Interviewer: How does a nanobody grip a site where greasy side chains and exposed backbone lie among acidic residues that prefer to stay in water? The target is a pyridoxamine 5'-phosphate oxidase N-terminal domain-containing protein from Acidimicrobiales.

Its sequence is: MSRRGSIAMSDAEVSDFLLGRHVLNVATVRPSGRIDLVAMWYGFVGGDVAFWTYGKSQKIRNLLRNPNLTGLVESGESYAELRGVQLVGRGVVVDDPEYVRAVGESVYERYTGPLTDAARQSLSGMGAKRFAVRVDVETVVSWDHSKLGGRY

The starting nanobody is: QVQLQESGGGLVQAGDSLRLSCAASGRNAGEYRMGWFRQAPGKEREFVAASGSNPKYADSVKGRFTISRNNAKNTVYLQMNSLKPEDTAVYYCVADVFGYLLRKSTDYSSFYWGQGTQVTVSS

Predicted complex (target, then binder):
Amino acid sequence: MSRRGSIAMSDAEVSDFLLGRHVLNVATVRPSGRIDLVAMWYGFVGGDVAFWTYGKSQKIRNLLRNPNLTGLVESGESYAELRGVQLVGRGVVVDDPEYVRAVGESVYERYTGPLTDAARQSLSGMGAKRFAVRVDVETVVSWDHSKLGGRY
Amino acid sequence: QVQLQESGGGLVQAGDSLRLSCAASGRNAGEYRMGWFRQAPGKEREFVAASGSNPKYADSVKGRFTISRNNAKNTVYLQMNSLKPEDTAVYYCVADVFGYLLRKSTDYSSFYWGQGTQVTVSS
Repeated sequence: MSRRGSIAMSDAEVSDFLLGRHVLNVATVRPSGRIDLVAMWYGFVGGDVAFWTYGKSQKIRNLLRNPNLTGLVESGESYAELRGVQLVGRGVVVDDPEYVRAVGESVYERYTGPLTDAARQSLSGMGAKRFAVRVDVETVVSWDHSKLGGRY
Repeated sequence: QVQLQESGGGLVQAGDSLRLSCAASGRNAGEYRMGWFRQAPGKEREFVAASGSNPKYADSVKGRFTISRNNAKNTVYLQMNSLKPEDTAVYYCVADVFGYLLRKSTDYSSFYWGQGTQVTVSS
């Protein structure tokens, strides 16, 4: 890998980055071949990146027909600060209520707040019409422009 | 932060079975993938098994070891059957948030590690 290889994140850096408060951009494929791209909050269950979404949404219909999924998490406001992780793989749709609840709880705690009893009750209601998507990662591509040392 | 506590190690004879357990505790313990590494005397740590919907095993233990997880208790189990003297090692429970265990990465710097439990298999 040319310049990309020299600025790639280590596995530990990828984990640390994904644990941060970022948005997962999710690409899925329609029957027409058109790419749908949406921003999702995400969480972790059993070590897998996952998100949850309305079960009748276009992204769920896309994944049930074609499980190919690419995710992108990125940050930075200047060129020297740009960081990103691309997750290439499959989105596995999961409708098991316990798994859906676990994803909802992880997402809530990462973006909204502590899992109080009131929060858990709200999440139970929110989960009623939702499915989870487990991101089964096949390839990780990453970059950290701070490793450029000022070179472009 | 995740704390890991192994149990179930011991001395057994070749051909015997043994079941290891590892309980994870901490605020986000349910988010972590759990698995096992082992280290035989004079050798480097090696991957044994990773939990998940599609569990992974080292070739040397496939068909003899089974990993399972109770998500409600955040506890992973390693059922070790048909034990051989070559299985003698300290067995470490590990936890990782992003799927390094499934990729069998050699970069262990992001893992949480238990203290280890000794398994000794005599001839």

Designer: All structures and binding effects here are computed predictions, not measurements. Numbering runs sequentially along each chain, without an antibody scheme.

At the start, the binder's CDR3 sets Phe98 among target Val14, Ser15, Leu18, Val49, Leu87, Val137 and Val140, while binder Val97 meets target Leu19 and Phe44. In CDR1, Gly30 and Glu31 hydrogen-bond through their backbones to the target's loop at Gly46 and Gly47, and binder Arg27 and Arg33 form salt bridges with target Glu109 and Asp48, respectively.

Interviewer: The first round changes binder Gly99 to Leu, in CDR3. What happens?

Designer: Predicted binding is improved. Glycine only grazes target Gly47, whereas leucine rests against the target strand at Asp48 and Val49. The added nonpolar surface may outweigh losses elsewhere, including binder Phe98's contacts with target Val49 and Val137. Leu99 joins the parent sequence, the best design so far, on which each round builds.

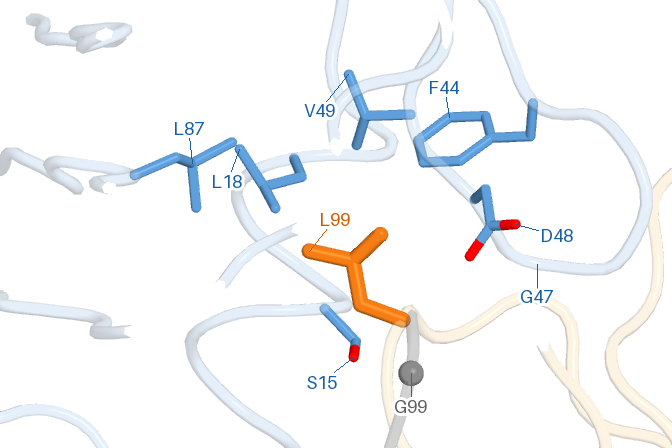
Gly99 to Leu near target Gly47, Asp48 and Val49, with the old side chain gray, the new one orange and target residues blue. Dashes in these pictures mark polar contacts in a single prediction; the discussion ignores those that don't recur across predictions.

Interviewer: And next door, Tyr100 to Arg?

Designer: Predicted binding is essentially unchanged. Tyrosine lies against target Val140, while arginine, in a shifted pose, meets the target helix at Asp11 and Ala12. This looks like an even trade of surfaces, and the parent sequence keeps tyrosine.

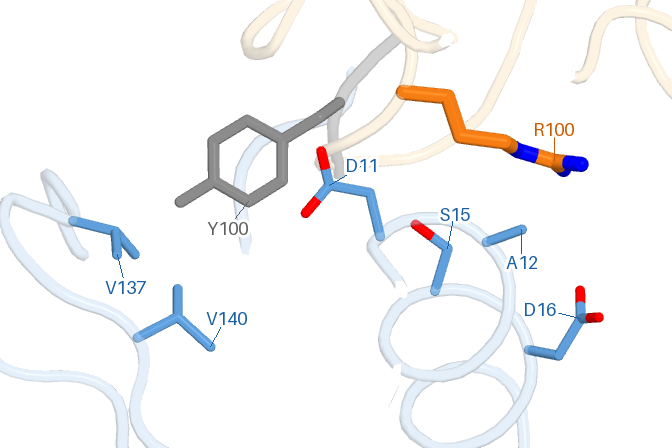
Tyr100 to Arg, with target Asp11, Ala12 and Val140.

Interviewer: What about Arg103 to Tyr, further along CDR3?

Designer: That reduces predicted binding. Arginine forms a salt bridge with target Asp11, and the neutral tyrosine finds no lasting partner. Binder Ser105 gains a hydrogen bond to that aspartate, apparently too little to replace the charge pair.

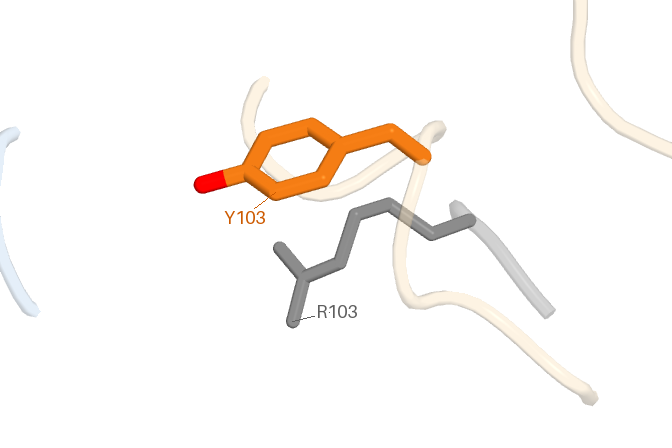
Arg103 to Tyr, with the old binder laid onto the new pose and no target residue close enough to draw.

Interviewer: Suppose Gly30 to Glu, Leu99 to Tyr and Asp107 to Val come together.

Designer: Predicted binding is greatly reduced. In the parent sequence, Gly30 bonds to the backbone of target Gly46, Leu99 covers target Asp48 and Val49, and CDR3's Asp107 touches target Ala12. The variant cannot be placed reliably, so its contacts are unknown. Replacing glycine could strain the backbone pairing, but no edit can be singled out.

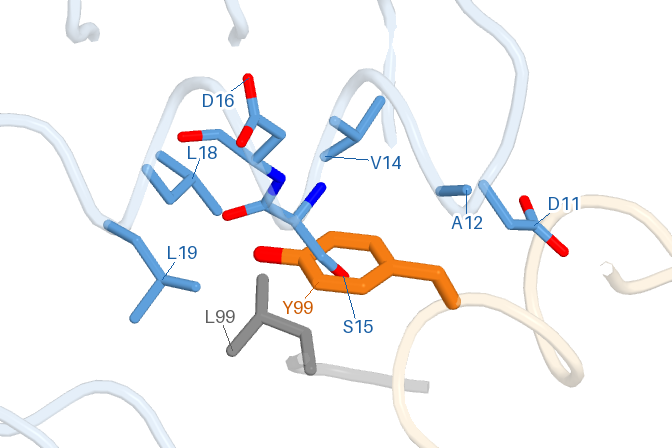
Leu99 to Tyr, with the variant laid onto the earlier pose near target Ser15, Leu18 and Leu19.

Interviewer: How do Arg33 to Glu, Ser53 to Leu and Leu99 to His fare?

Designer: They sharply reduce predicted binding, leaving no dependable arrangement to inspect. Binder Arg33 normally pairs with target Asp48, and Ser53, in CDR2, hydrogen-bonds to target Asp136. Glutamate might repel the former acid, leucine's side chain cannot bond to the latter, and histidine makes binder position 99 more polar. Any of these could contribute.

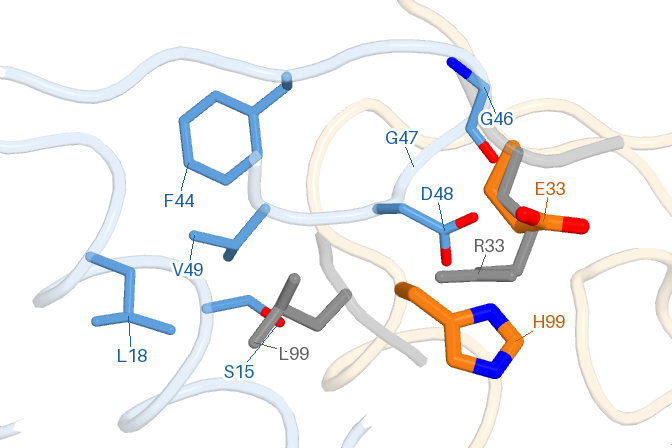
Leu99 to His and Arg33 to Glu, laid onto the earlier pose beside target Gly47, Asp48 and Val49.

Interviewer: What of Val97 to Pro, Phe98 to Leu and Leu99 to Ser, consecutive in CDR3?

Designer: Predicted binding is reduced, and the pose moves. Proline only brushes target Leu19, which valine sits against. Leu98 makes a backbone hydrogen bond to target Ser15 in place of phenylalanine's packing, and Ser99 leaves target Asp48 and Val49 for a faint touch on Gly47. The combined loss of hydrophobic bulk is a plausible cause.

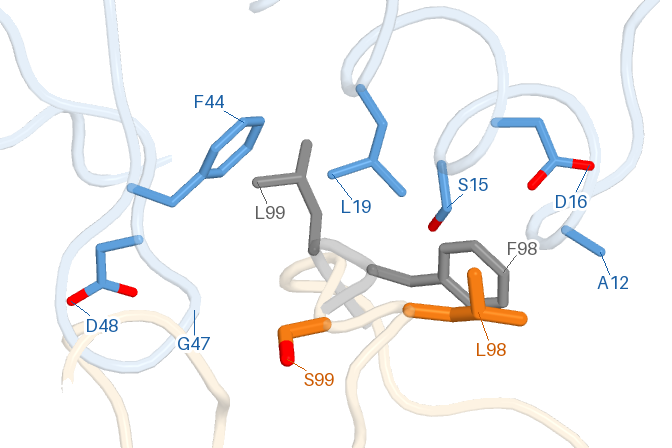
Phe98 to Leu and Leu99 to Ser, with target Ser15, Leu19, Gly47 and Asp48.

Interviewer: And Ser53 to Asp with Val97 to Trp and Phe98 to Leu?

Designer: Here predicted binding is greatly reduced, and no trustworthy complex emerges. Judging from the parent sequence, aspartate would put a like charge near target Asp136, tryptophan might crowd target Leu19, and leucine removes the aromatic ring beside target Ser15.

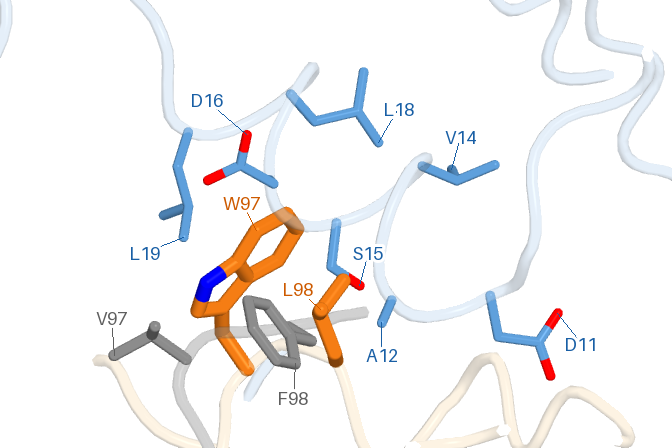
Val97 to Trp and Phe98 to Leu, laid onto the earlier pose near target Ser15, Leu18 and Leu19.

Interviewer: This round combines Tyr100 to Phe, Leu102 to Val and Asp107 to Asn, all in CDR3. The result?

Designer: Reduced predicted binding. The binder's ring at 100 moves from target Val140 to Asp11, a less natural partner for phenylalanine. Val102 loses leucine's marginal contact with target Asp11, and Asn107 lets go of target Ala12. Even conservative edits can be costly as a group.

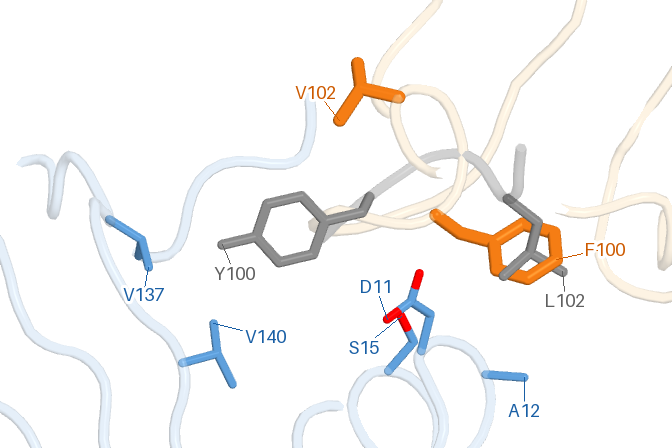
Tyr100 to Phe and Leu102 to Val, with target Asp11, Ala12 and Val140.

Interviewer: What follows from Arg33 to Asn, Ser53 to Tyr and Leu99 to Tyr?

Designer: Predicted binding is much reduced, and the binder's placement becomes uncertain. Asparagine cannot keep the salt bridge to target Asp48, and the tyrosines may be too large for the spaces beside target Asp136 and Val49. The parent sequence still carries only Gly99 to Leu.

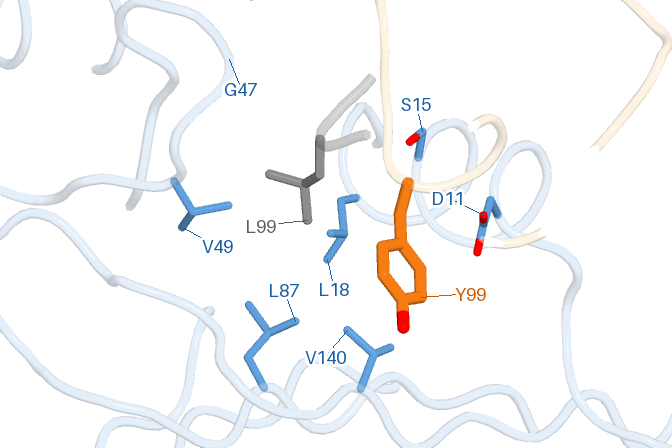
Leu99 to Tyr, laid onto the earlier pose among target Leu18, Val49 and Leu87.

Interviewer: And from Arg33 to Ala, Ser53 to Val and Leu102 to Ile?

Designer: Predicted binding is greatly improved. Ala33 gives up the salt bridge to target Asp48 and merely skims Gly46 and Gly47. Val53 trades serine's hydrogen bond to target Asp136 for packing against Arg134, whose long hydrocarbon stem can suit a nonpolar neighbour. Ile102 loses the faint touch on target Asp11.

Meanwhile, binder Glu31 gains a backbone bond to target Gly46, and binder Phe98 reaches target Val49 and Leu87. A smaller residue at 33 may let the loops settle closer, though the credit belongs to the set. All three edits enter the parent sequence.

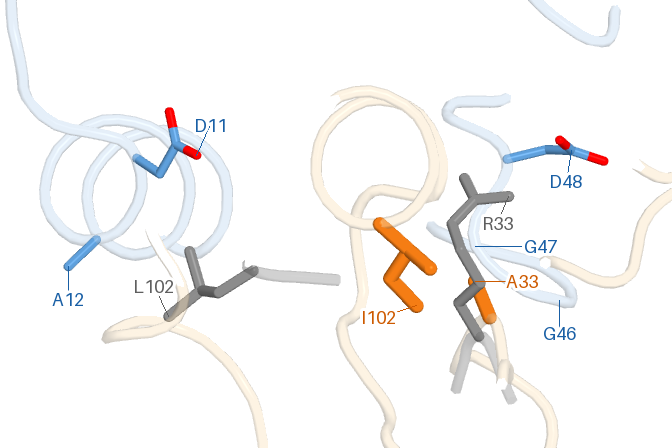
Arg33 to Ala and Leu102 to Ile, with target Asp11, Gly46, Gly47 and Asp48.

Interviewer: Within CDR1, what do Asn28 to Arg, Gly30 to Thr and Ala33 to Pro do?

Designer: They greatly reduce predicted binding, with no credible pose. In the parent sequence, Asn28 hydrogen-bonds to target Glu109, while Gly30 and Ala33 lie along the target's glycine loop. Threonine and proline both restrict backbone shape, so they may disturb that pairing.

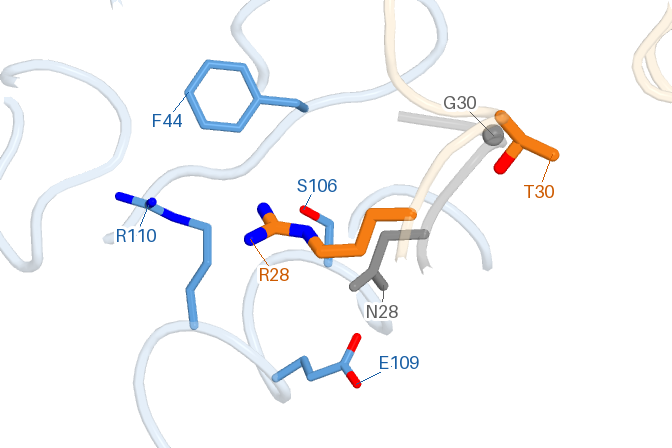
Asn28 to Arg and Gly30 to Thr, laid onto the earlier pose near target Phe44, Ser106 and Glu109.

Interviewer: How about Val53 to Pro?

Designer: Predicted binding is greatly reduced. Proline leans on target Arg134 just as valine does, although binder Leu101 loses contact with target Ser15. The contacts do not explain so large a drop.

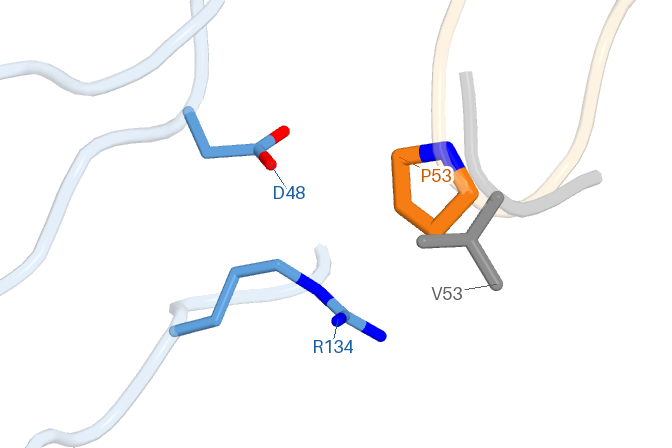
Val53 to Pro, with target Asp48 and Arg134.

Interviewer: And Leu99 to Gly, restoring the starting residue?

Designer: Predicted binding is about unchanged. In this parent sequence, leucine rests on target Gly47 and bonds to it backbone to backbone, and glycine keeps that bond. Leucine's earlier advantage seems to depend on its surroundings, since it no longer covers target Asp48 and Val49. The edit is not adopted.

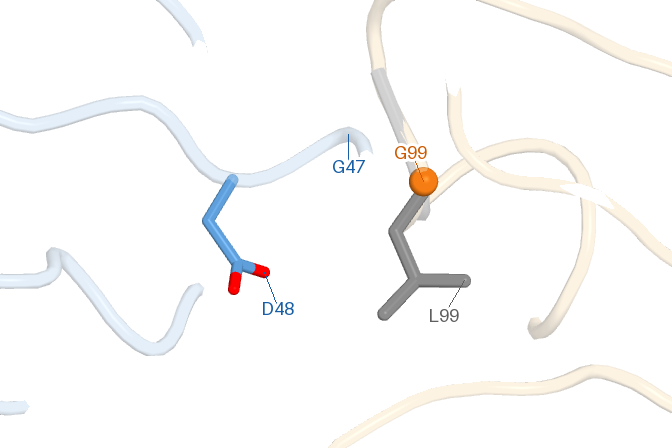
Leu99 to Gly, with target Gly47 and Asp48.

Interviewer: What does Val97 to Ala do?

Designer: It reduces predicted binding. Valine spans target Leu19 and Phe44, but alanine reaches only Leu19. The branched side chain probably fills the hydrophobic gap between helix and strand, and Val97 stays.

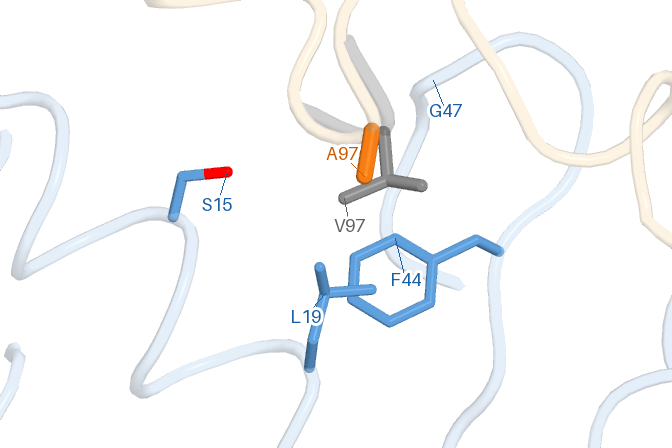
Val97 to Ala, with target Leu19 and Phe44.

Interviewer: What about Val53 to Pro, Asp96 to Glu and Leu99 to Gly together?

Designer: Predicted binding is improved, and all three are carried forward. Pro53 still meets target Arg134, Glu96 in CDR3 hydrogen-bonds to target Ser15 as aspartate does, and Gly99 keeps its backbone bond to target Gly47. Binder Leu101 again loses target Ser15.

These contacts do not account for the gain. Alone, the proline edit is very costly and the glycine edit neutral. Glutamate's longer reach might help the loops adjust, but it never appears alone, so only the combination earns credit.

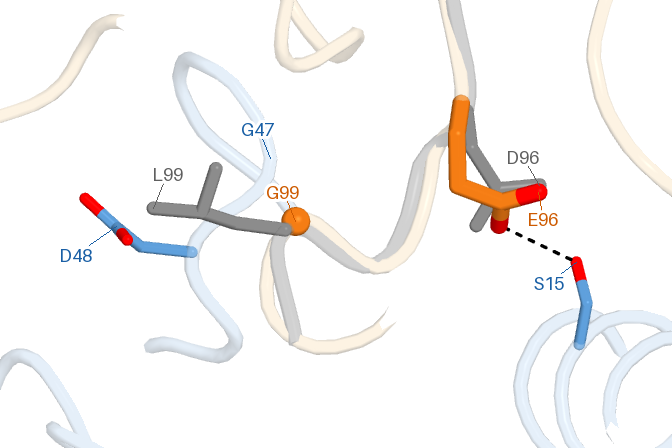
Asp96 to Glu and Leu99 to Gly, with target Ser15, Gly47 and Asp48.

Interviewer: Which design is best overall?

Designer: That one, with predicted binding greatly improved over the start and a confidently modelled interface. Its net edits are Arg33 to Ala, Ser53 to Pro, Asp96 to Glu and Leu102 to Ile.

Its sequence is: QVQLQESGGGLVQAGDSLRLSCAASGRNAGEYAMGWFRQAPGKEREFVAASGPNPKYADSVKGRFTISRNNAKNTVYLQMNSLKPEDTAVYYCVAEVFGYLIRKSTDYSSFYWGQGTQVTVSS

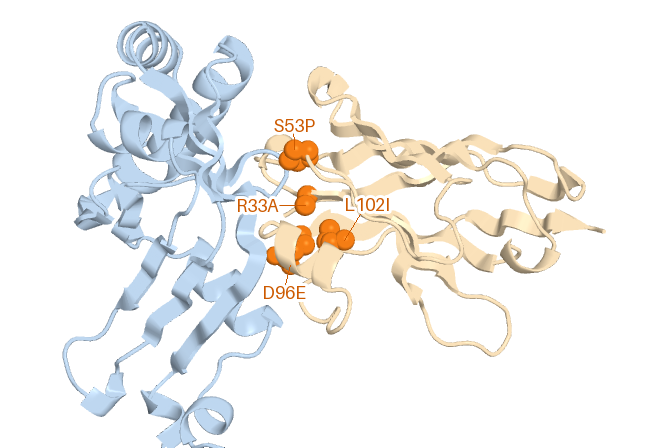
The final complex, with the target pale blue, the binder pale orange and side chains that differ from the start as orange spheres.

Interviewer: So what does this target want from a binder?

Designer: The predictions favor a hydrophobic CDR3 centre: branched Val97 against target Leu19 and Phe44, aromatic Phe98 among the target's valines and leucines, and Tyr100 over target Val137 and Val140, though arginine is tolerated at 100. Binder Gly30, Glu31 and Gly99 supply backbone bonds to the target's glycine loop. Around the rim, binder Arg27 and Lys104 offer positive charges to target Glu109 and Asp11, while binder Asn54 and Glu96 hydrogen-bond to target Asp136 and Ser15.

They also favor a small residue at binder position 33 together with a compact nonpolar one at 53, where proline succeeds only alongside Glu96 and Gly99. They disfavor trimming Val97 to Ala or changing Arg103 to Tyr. Replacing Gly30 or Phe98, or putting an aromatic ring at 99, also looks risky, although that evidence comes only from combined edits.